Sequence variants of a nanobody against a coiled coil protein

The surface this nanobody covers is helical, with a tryptophan and several aliphatic side chains lying among lysines and glutamates. It belongs to a coiled coil domain-containing protein from Pseudomonadota. All structures and effects described here are computed predictions, not measurements.

Target sequence: MSTRDEYVRKMHSLLDKGNAEIDALAARMEHAEAGARDAYQKQIATLRTQQDEARTRLESLRTASEGAWQDMKAGVELAWDAIGEALESARSRLGNK

Starting nanobody: QLQLQESGPGLVKPSETLSLTCTVSGGSILFDLAYWGWIRQPPGKGLEWIGHIDVFGTTYYNPSLENRVTISVDTSKNQFSLKLSSVTAADTAVYYCARFDRFSGLVDHRGQGTLVTVSS

Structure prediction before any mutation:
Amino acid sequence: MSTRDEYVRKMHSLLDKGNAEIDALAARMEHAEAGARDAYQKQIATLRTQQDEARTRLESLRTASEGAWQDMKAGVELAWDAIGEALESARSRLGNK
Amino acid sequence: QLQLQESGPGLVKPSETLSLTCTVSGGSILFDLAYWGWIRQPPGKGLEWIGHIDVFGTTYYNPSLENRVTISVDTSKNQFSLKLSSVTAADTAVYYCARFDRFSGLVDHRGQGTLVTVSS
């Protein structure tokens, strides 16, 4: 397995774990007060869009030239960091959970 | 505000395994591509890097200790750990868990430290 293939596999595993965290958050929001539910649904939609963007950047990295793919790691990792920040923000709105 | 806190026994007998856990709060190991690891300071001496681990489970150890060190991470508990086997009095030190910046390699957050004494 090439170094690129290993990186792509590892990042897909992280993205899968990220989806599981988003799904868990969505399940908790089913118990949220009705007045807050619309805002939480928008946060979940944003998180799922960010997941899709990260996967798109990862596919671009997978198919890039051998000389370019290493430089594309930063973009994938920035997209991953954005998901983490958004998840933490959403969890803070639900309180200590 | 990212915080790291060491936990584990402060007294370990010679030949046994030193075992410490670091609990991370105010941030997420899963969503932080930093390195998570351990440093120690024996009494009256400088800091010594023990090793670190990334979120993928890839470990990097100080060659002088690598035969005795195991570092692991549990993203679901937001914790990482140190096991140092076959300890002697030379392993008595203040142990710190730490976050190592991915780009600089330098420690940018660490715990308050916990003294571990190896003694009969």

Each variant is made from, and compared with, the best design so far, called the reference. Its mutations are carried forward only if it becomes the new reference. All mutations are in the binder, and numbering runs sequentially along each chain rather than following an antibody scheme.

In CDR1, F31 rests against target G18, E21, W80, I83, G84 and L87, while R102 in CDR3 forms a salt bridge with target E77. Will F31->Y with R102->H let the binder engage the target more strongly?

Result: No, less strongly, by prediction. The variant has no reliable placement. An added hydroxyl in a largely nonpolar site or the loss of a charge pair could be responsible.

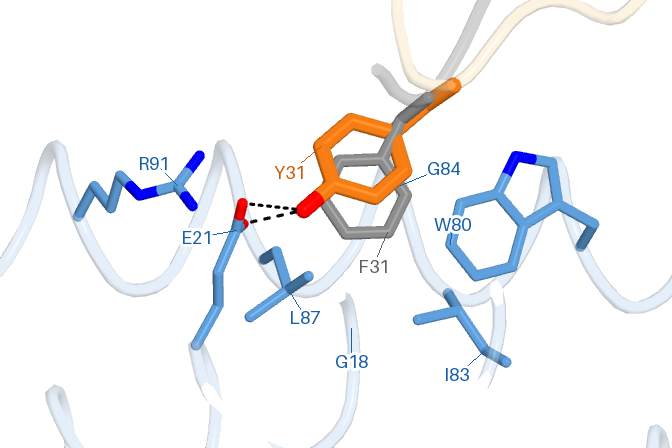
F31->Y near target G18, W80, G84 and L87, with the old side chain gray, the new one orange and target residues blue. Throughout, dashed lines are the polar contacts of just the one model drawn; the text counts only contacts that most of the models share.

L30 in CDR1 lies against target K17 and W80, and its backbone hydrogen bonds to W80. Where does L30->I belong: stronger binder, weaker binder, or no change?

Result: Weaker binder, as modelled. The new contacts are uncertain. Isoleucine is the same size as leucine but branches closer to the backbone, so shape may matter here.

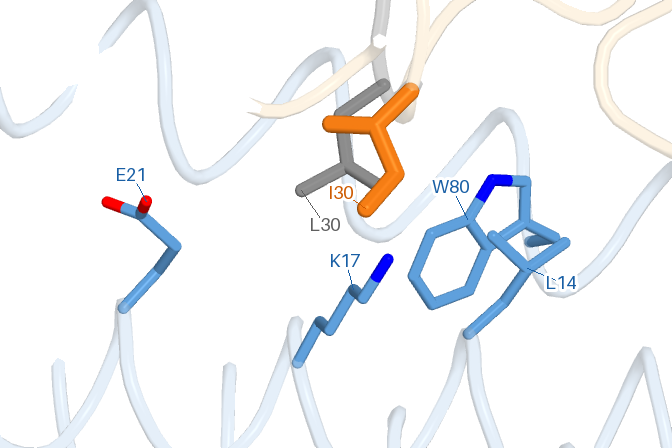
L30->I with target L14, K17, E21 and W80.

F31 sits in the target patch around W80 and L87, and F56 in CDR2 covers target K10, M11 and L14. Is the variant with F31->M and F56->E predicted to be the better binder?

Result: No, predicted worse. No dependable binding geometry emerges. Removing both aromatic rings probably costs nonpolar packing, though the share of each is unknown.

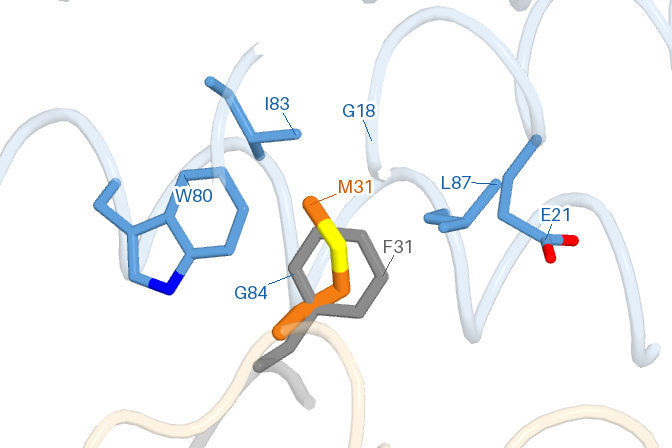
F31->M with target G18, E21, W80, I83, G84 and L87.

F56->I alone puts a branched aliphatic group where the ring meets target K10, M11 and L14. Is its effect on affinity positive, negative, or null?

Result: Negative, in the prediction. Isoleucine's contacts cannot be assigned, but the loss suggests that hydrophobicity is not enough without the ring's reach or flat face.

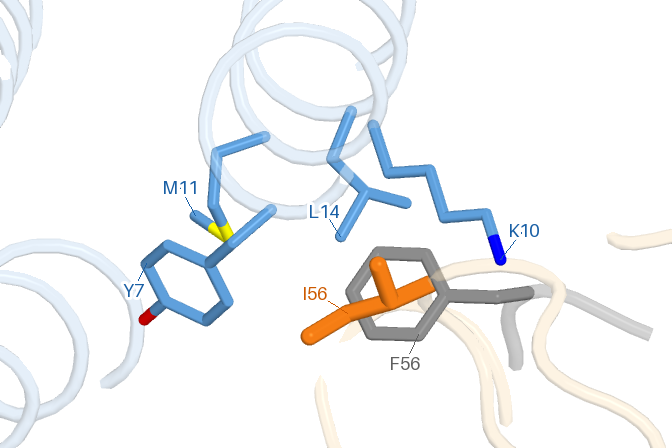
F56->I with target Y7, K10, M11 and L14.

F56->D replaces the same ring, beside target K10, M11 and L14, with a short acid. What happens to affinity?

Result: Predicted affinity falls. How this variant docks is unclear. Aspartate could in principle pair with K10, but it is probably a poor cover for M11 and L14.

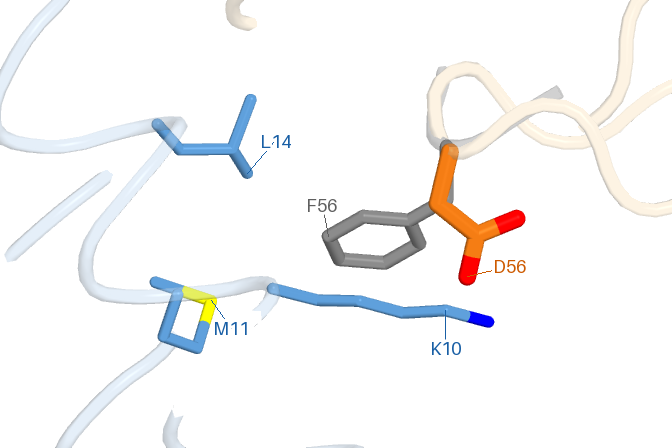
F56->D laid onto the earlier design's pose, with target K10, M11 and L14.

L33 in CDR1 touches target E77 and W80. Will L33->D let the binder engage the target more strongly?

Result: No, it is expected to bind less strongly. The model settles on no clear arrangement. Aspartate plausibly gives up packing on W80 while bringing a negative charge toward E77.

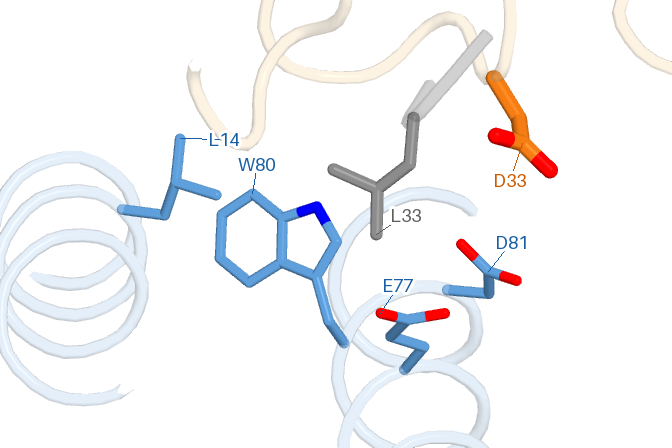
L33->D with target L14, E77, W80 and D81.

L30->I alters the leucine on target K17 and W80, and R102->M removes the charge paired with target E77. Does this pair make a stronger binder, a weaker binder, or no change?

Result: A weaker binder is predicted, with its position unresolved. L30->I is already unfavorable alone, so this says little about methionine at 102.

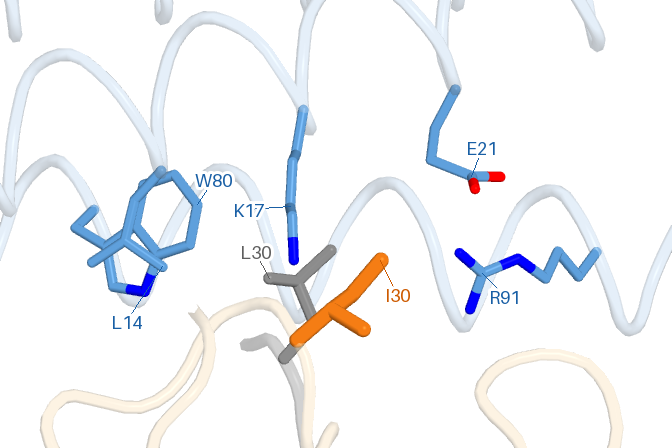
L30->I with target L14, K17, E21, W80 and R91.

F31->Y by itself adds a hydroxyl to the ring that contacts target G18, E21, W80, I83, G84 and L87. Is this variant predicted to be the better binder?

Result: No, predicted worse, even with R102 intact. There is no trustworthy pose to inspect. The target's two glycines may leave a hollow that suits phenylalanine but accommodates a hydroxyl poorly.

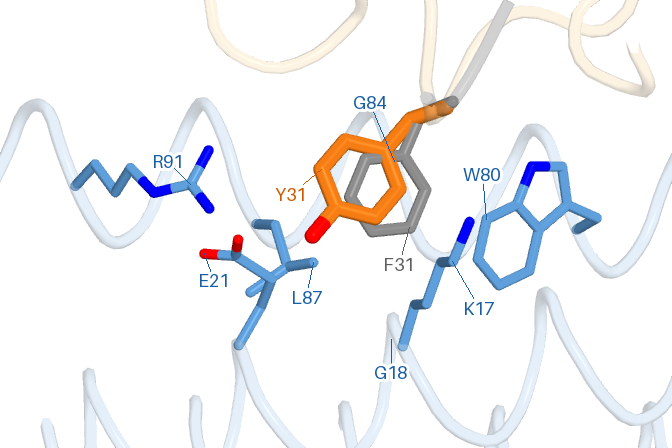
F31->Y with target G18, E21, W80, G84 and L87.

L33->Y enlarges the side chain on target E77 and W80, while F56->H puts a smaller, more polar ring at the contact with target K10, M11 and L14. Is the combined effect on affinity positive, negative, or null?

Result: Negative, as computed. The interface is poorly defined. Crowding at 33, poorer packing at 56, or both could explain it.

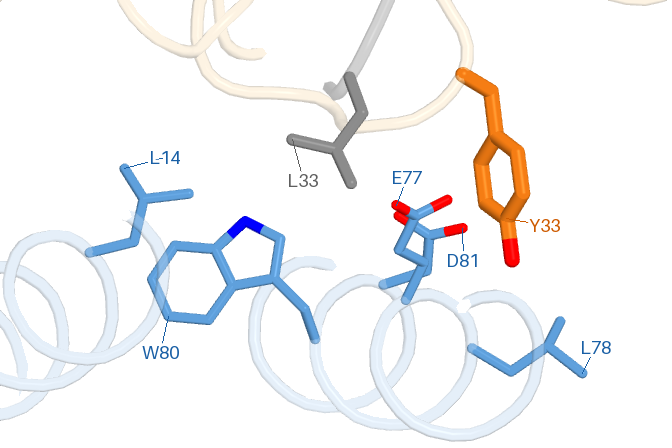
L33->Y laid onto the earlier design's pose, with target E77, W80 and D81.

T58 in CDR2 hydrogen bonds to target K10, whereas F103 in CDR3 has no consistent target contact. What happens to affinity when T58->D and F103->D are introduced?

Result: Predicted affinity rises, and this variant becomes the reference. D58 forms a salt bridge with K10, D103 still has no stable partner, and binder F31 loses its contact with target E21. The new charge pair is a plausible cause, but the two mutations are not tested separately.

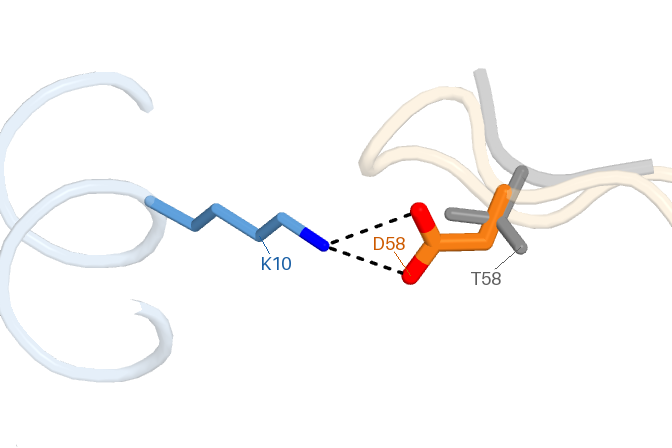
T58->D with target K10.

V55 in CDR2 leans on target L14. Will V55->I, one carbon larger, let the binder engage the target more strongly?

Result: No, less strongly in the model. Isoleucine still touches L14, so the contacts do not explain the drop.

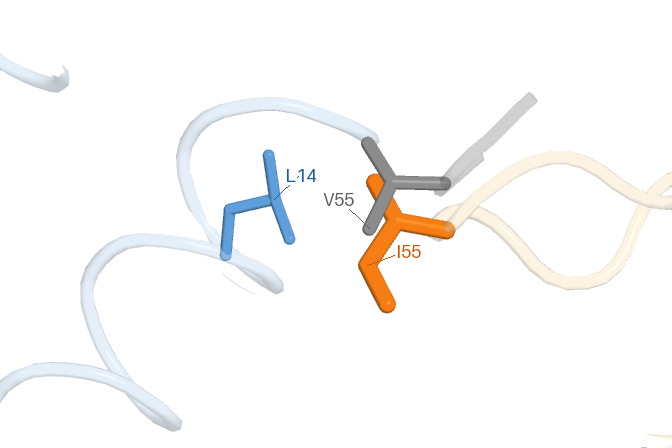
V55->I with target L14.

The reference's D58 is salt-bridged to target K10. Which bin fits D58->H: stronger binder, weaker binder, or no change?

Result: A far weaker binder, by prediction, and one that cannot be placed with confidence. Histidine is mostly neutral and bulkier, so it likely forfeits the attraction to lysine and may also fit badly.

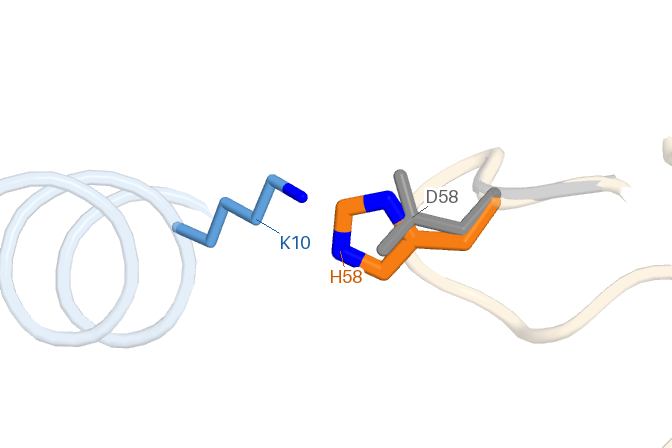
D58->H laid onto the earlier design's pose, with target K10.

L30 contacts target K17 and W80, and L33 contacts target E77 and W80. Is the variant with L30->W and L33->K predicted to be the better binder?

Result: No, predicted worse. Its contacts remain undetermined. A bulky ring and a charged chain replace two leucines around W80, and either might disrupt the fit.

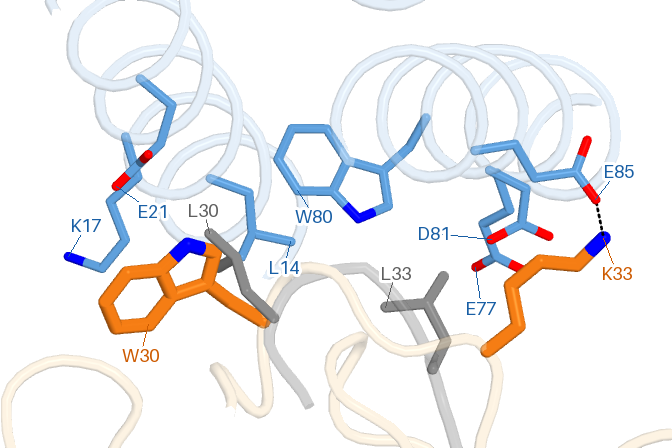
L30->W and L33->K with target K17, E77, W80 and D81.

A34 in CDR1 makes no lasting contact with the target. Is the effect of A34->N on affinity positive, negative, or null?

Result: Positive, as modelled, and N34 joins the reference. Asparagine makes no lasting contact either, leaving the gain unexplained at the interface. An influence on the shape of CDR1 is one possibility.

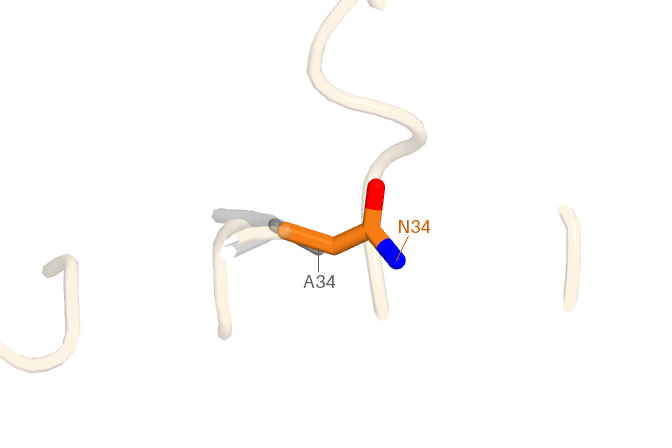
A34->N, with no target residue close enough to draw.

Neither D54 nor Y60, both in CDR2, touches the target consistently. What happens to affinity with D54->N and Y60->N together?

Result: Computed affinity rises, and both mutations enter the reference. Neither asparagine gains a steady contact, but the interface shifts. Binder L33 moves from target E77 and W80 to D81, binder F56 picks up E77 and W80, and binder F31 loses target I83. The pair may help by reseating the loops, though neither can be credited alone.

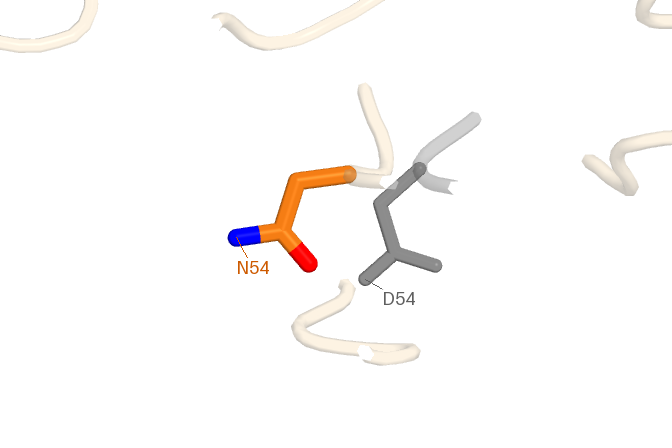
D54->N, with no target residue close enough to draw.

L30 still lies on target K17 and W80, while L106 in CDR3 has no regular target partner. Will L30->S with L106->T let the binder engage the target more strongly?

Result: No, far less strongly, according to the prediction. No convincing pose is found. Serine probably cannot replace leucine's packing, although L106->T may contribute too.

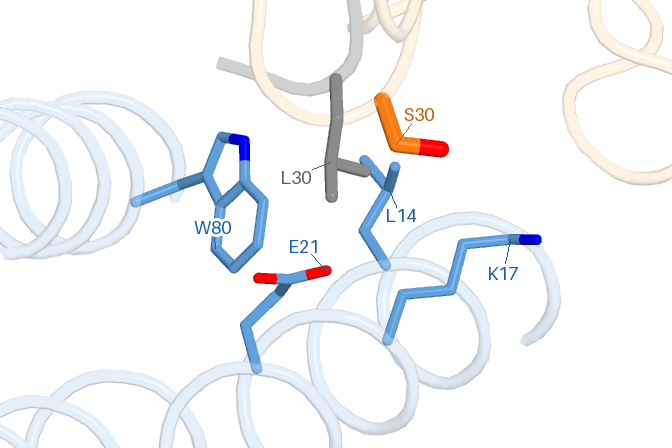
L30->S with target L14, K17, E21 and W80.

The best design of the series carries A34->N, D54->N, T58->D, Y60->N and F103->D. It ranks far above the start in predicted binding, and its modelled interface is moderately confident.

Final nanobody: QLQLQESGPGLVKPSETLSLTCTVSGGSILFDLNYWGWIRQPPGKGLEWIGHINVFGDTNYNPSLENRVTISVDTSKNQFSLKLSSVTAADTAVYYCARFDRDSGLVDHRGQGTLVTVSS

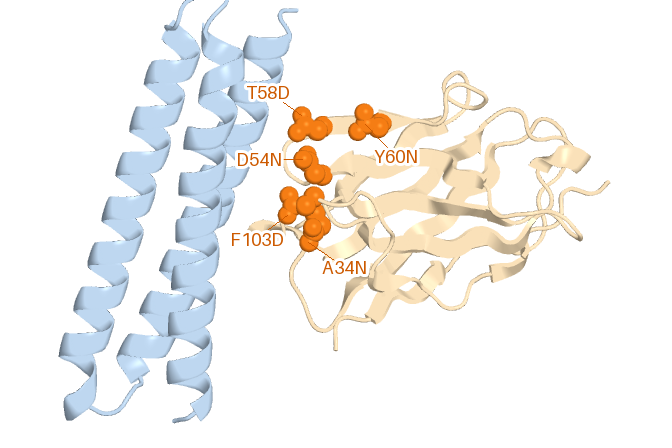
The whole final complex, with the target pale blue, the binder pale orange and side chains that differ from the start as orange spheres.

Against this target, the predictions favor closely fitted nonpolar side chains in CDR1 and CDR2, gathered around target W80 and L14. In the final model, binder L30 packs against target K17 and W80 and keeps its backbone hydrogen bond. F31 meets target E21, W80, G84 and L87, and F56 spans target M11, L14, E77 and W80. L33 rests on target D81 and V55 on target L14, while framework T75 adds a hydrogen bond to target K17. Even the conservative L30->I, F31->Y and V55->I are disfavored, as are an aliphatic replacement by isoleucine at 56 and aspartate at 33 or 56.

At binder position 58, the predictions strongly prefer aspartate to histidine. The reason is less secure, because the final model shows D58 near the like-charged target E77 and no longer shows the bridge to K10. They also favor N34, and N54 with N60 as a pair, so loop positions without a steady target contact are worth varying while the contacting leucines, valine and phenylalanines are kept.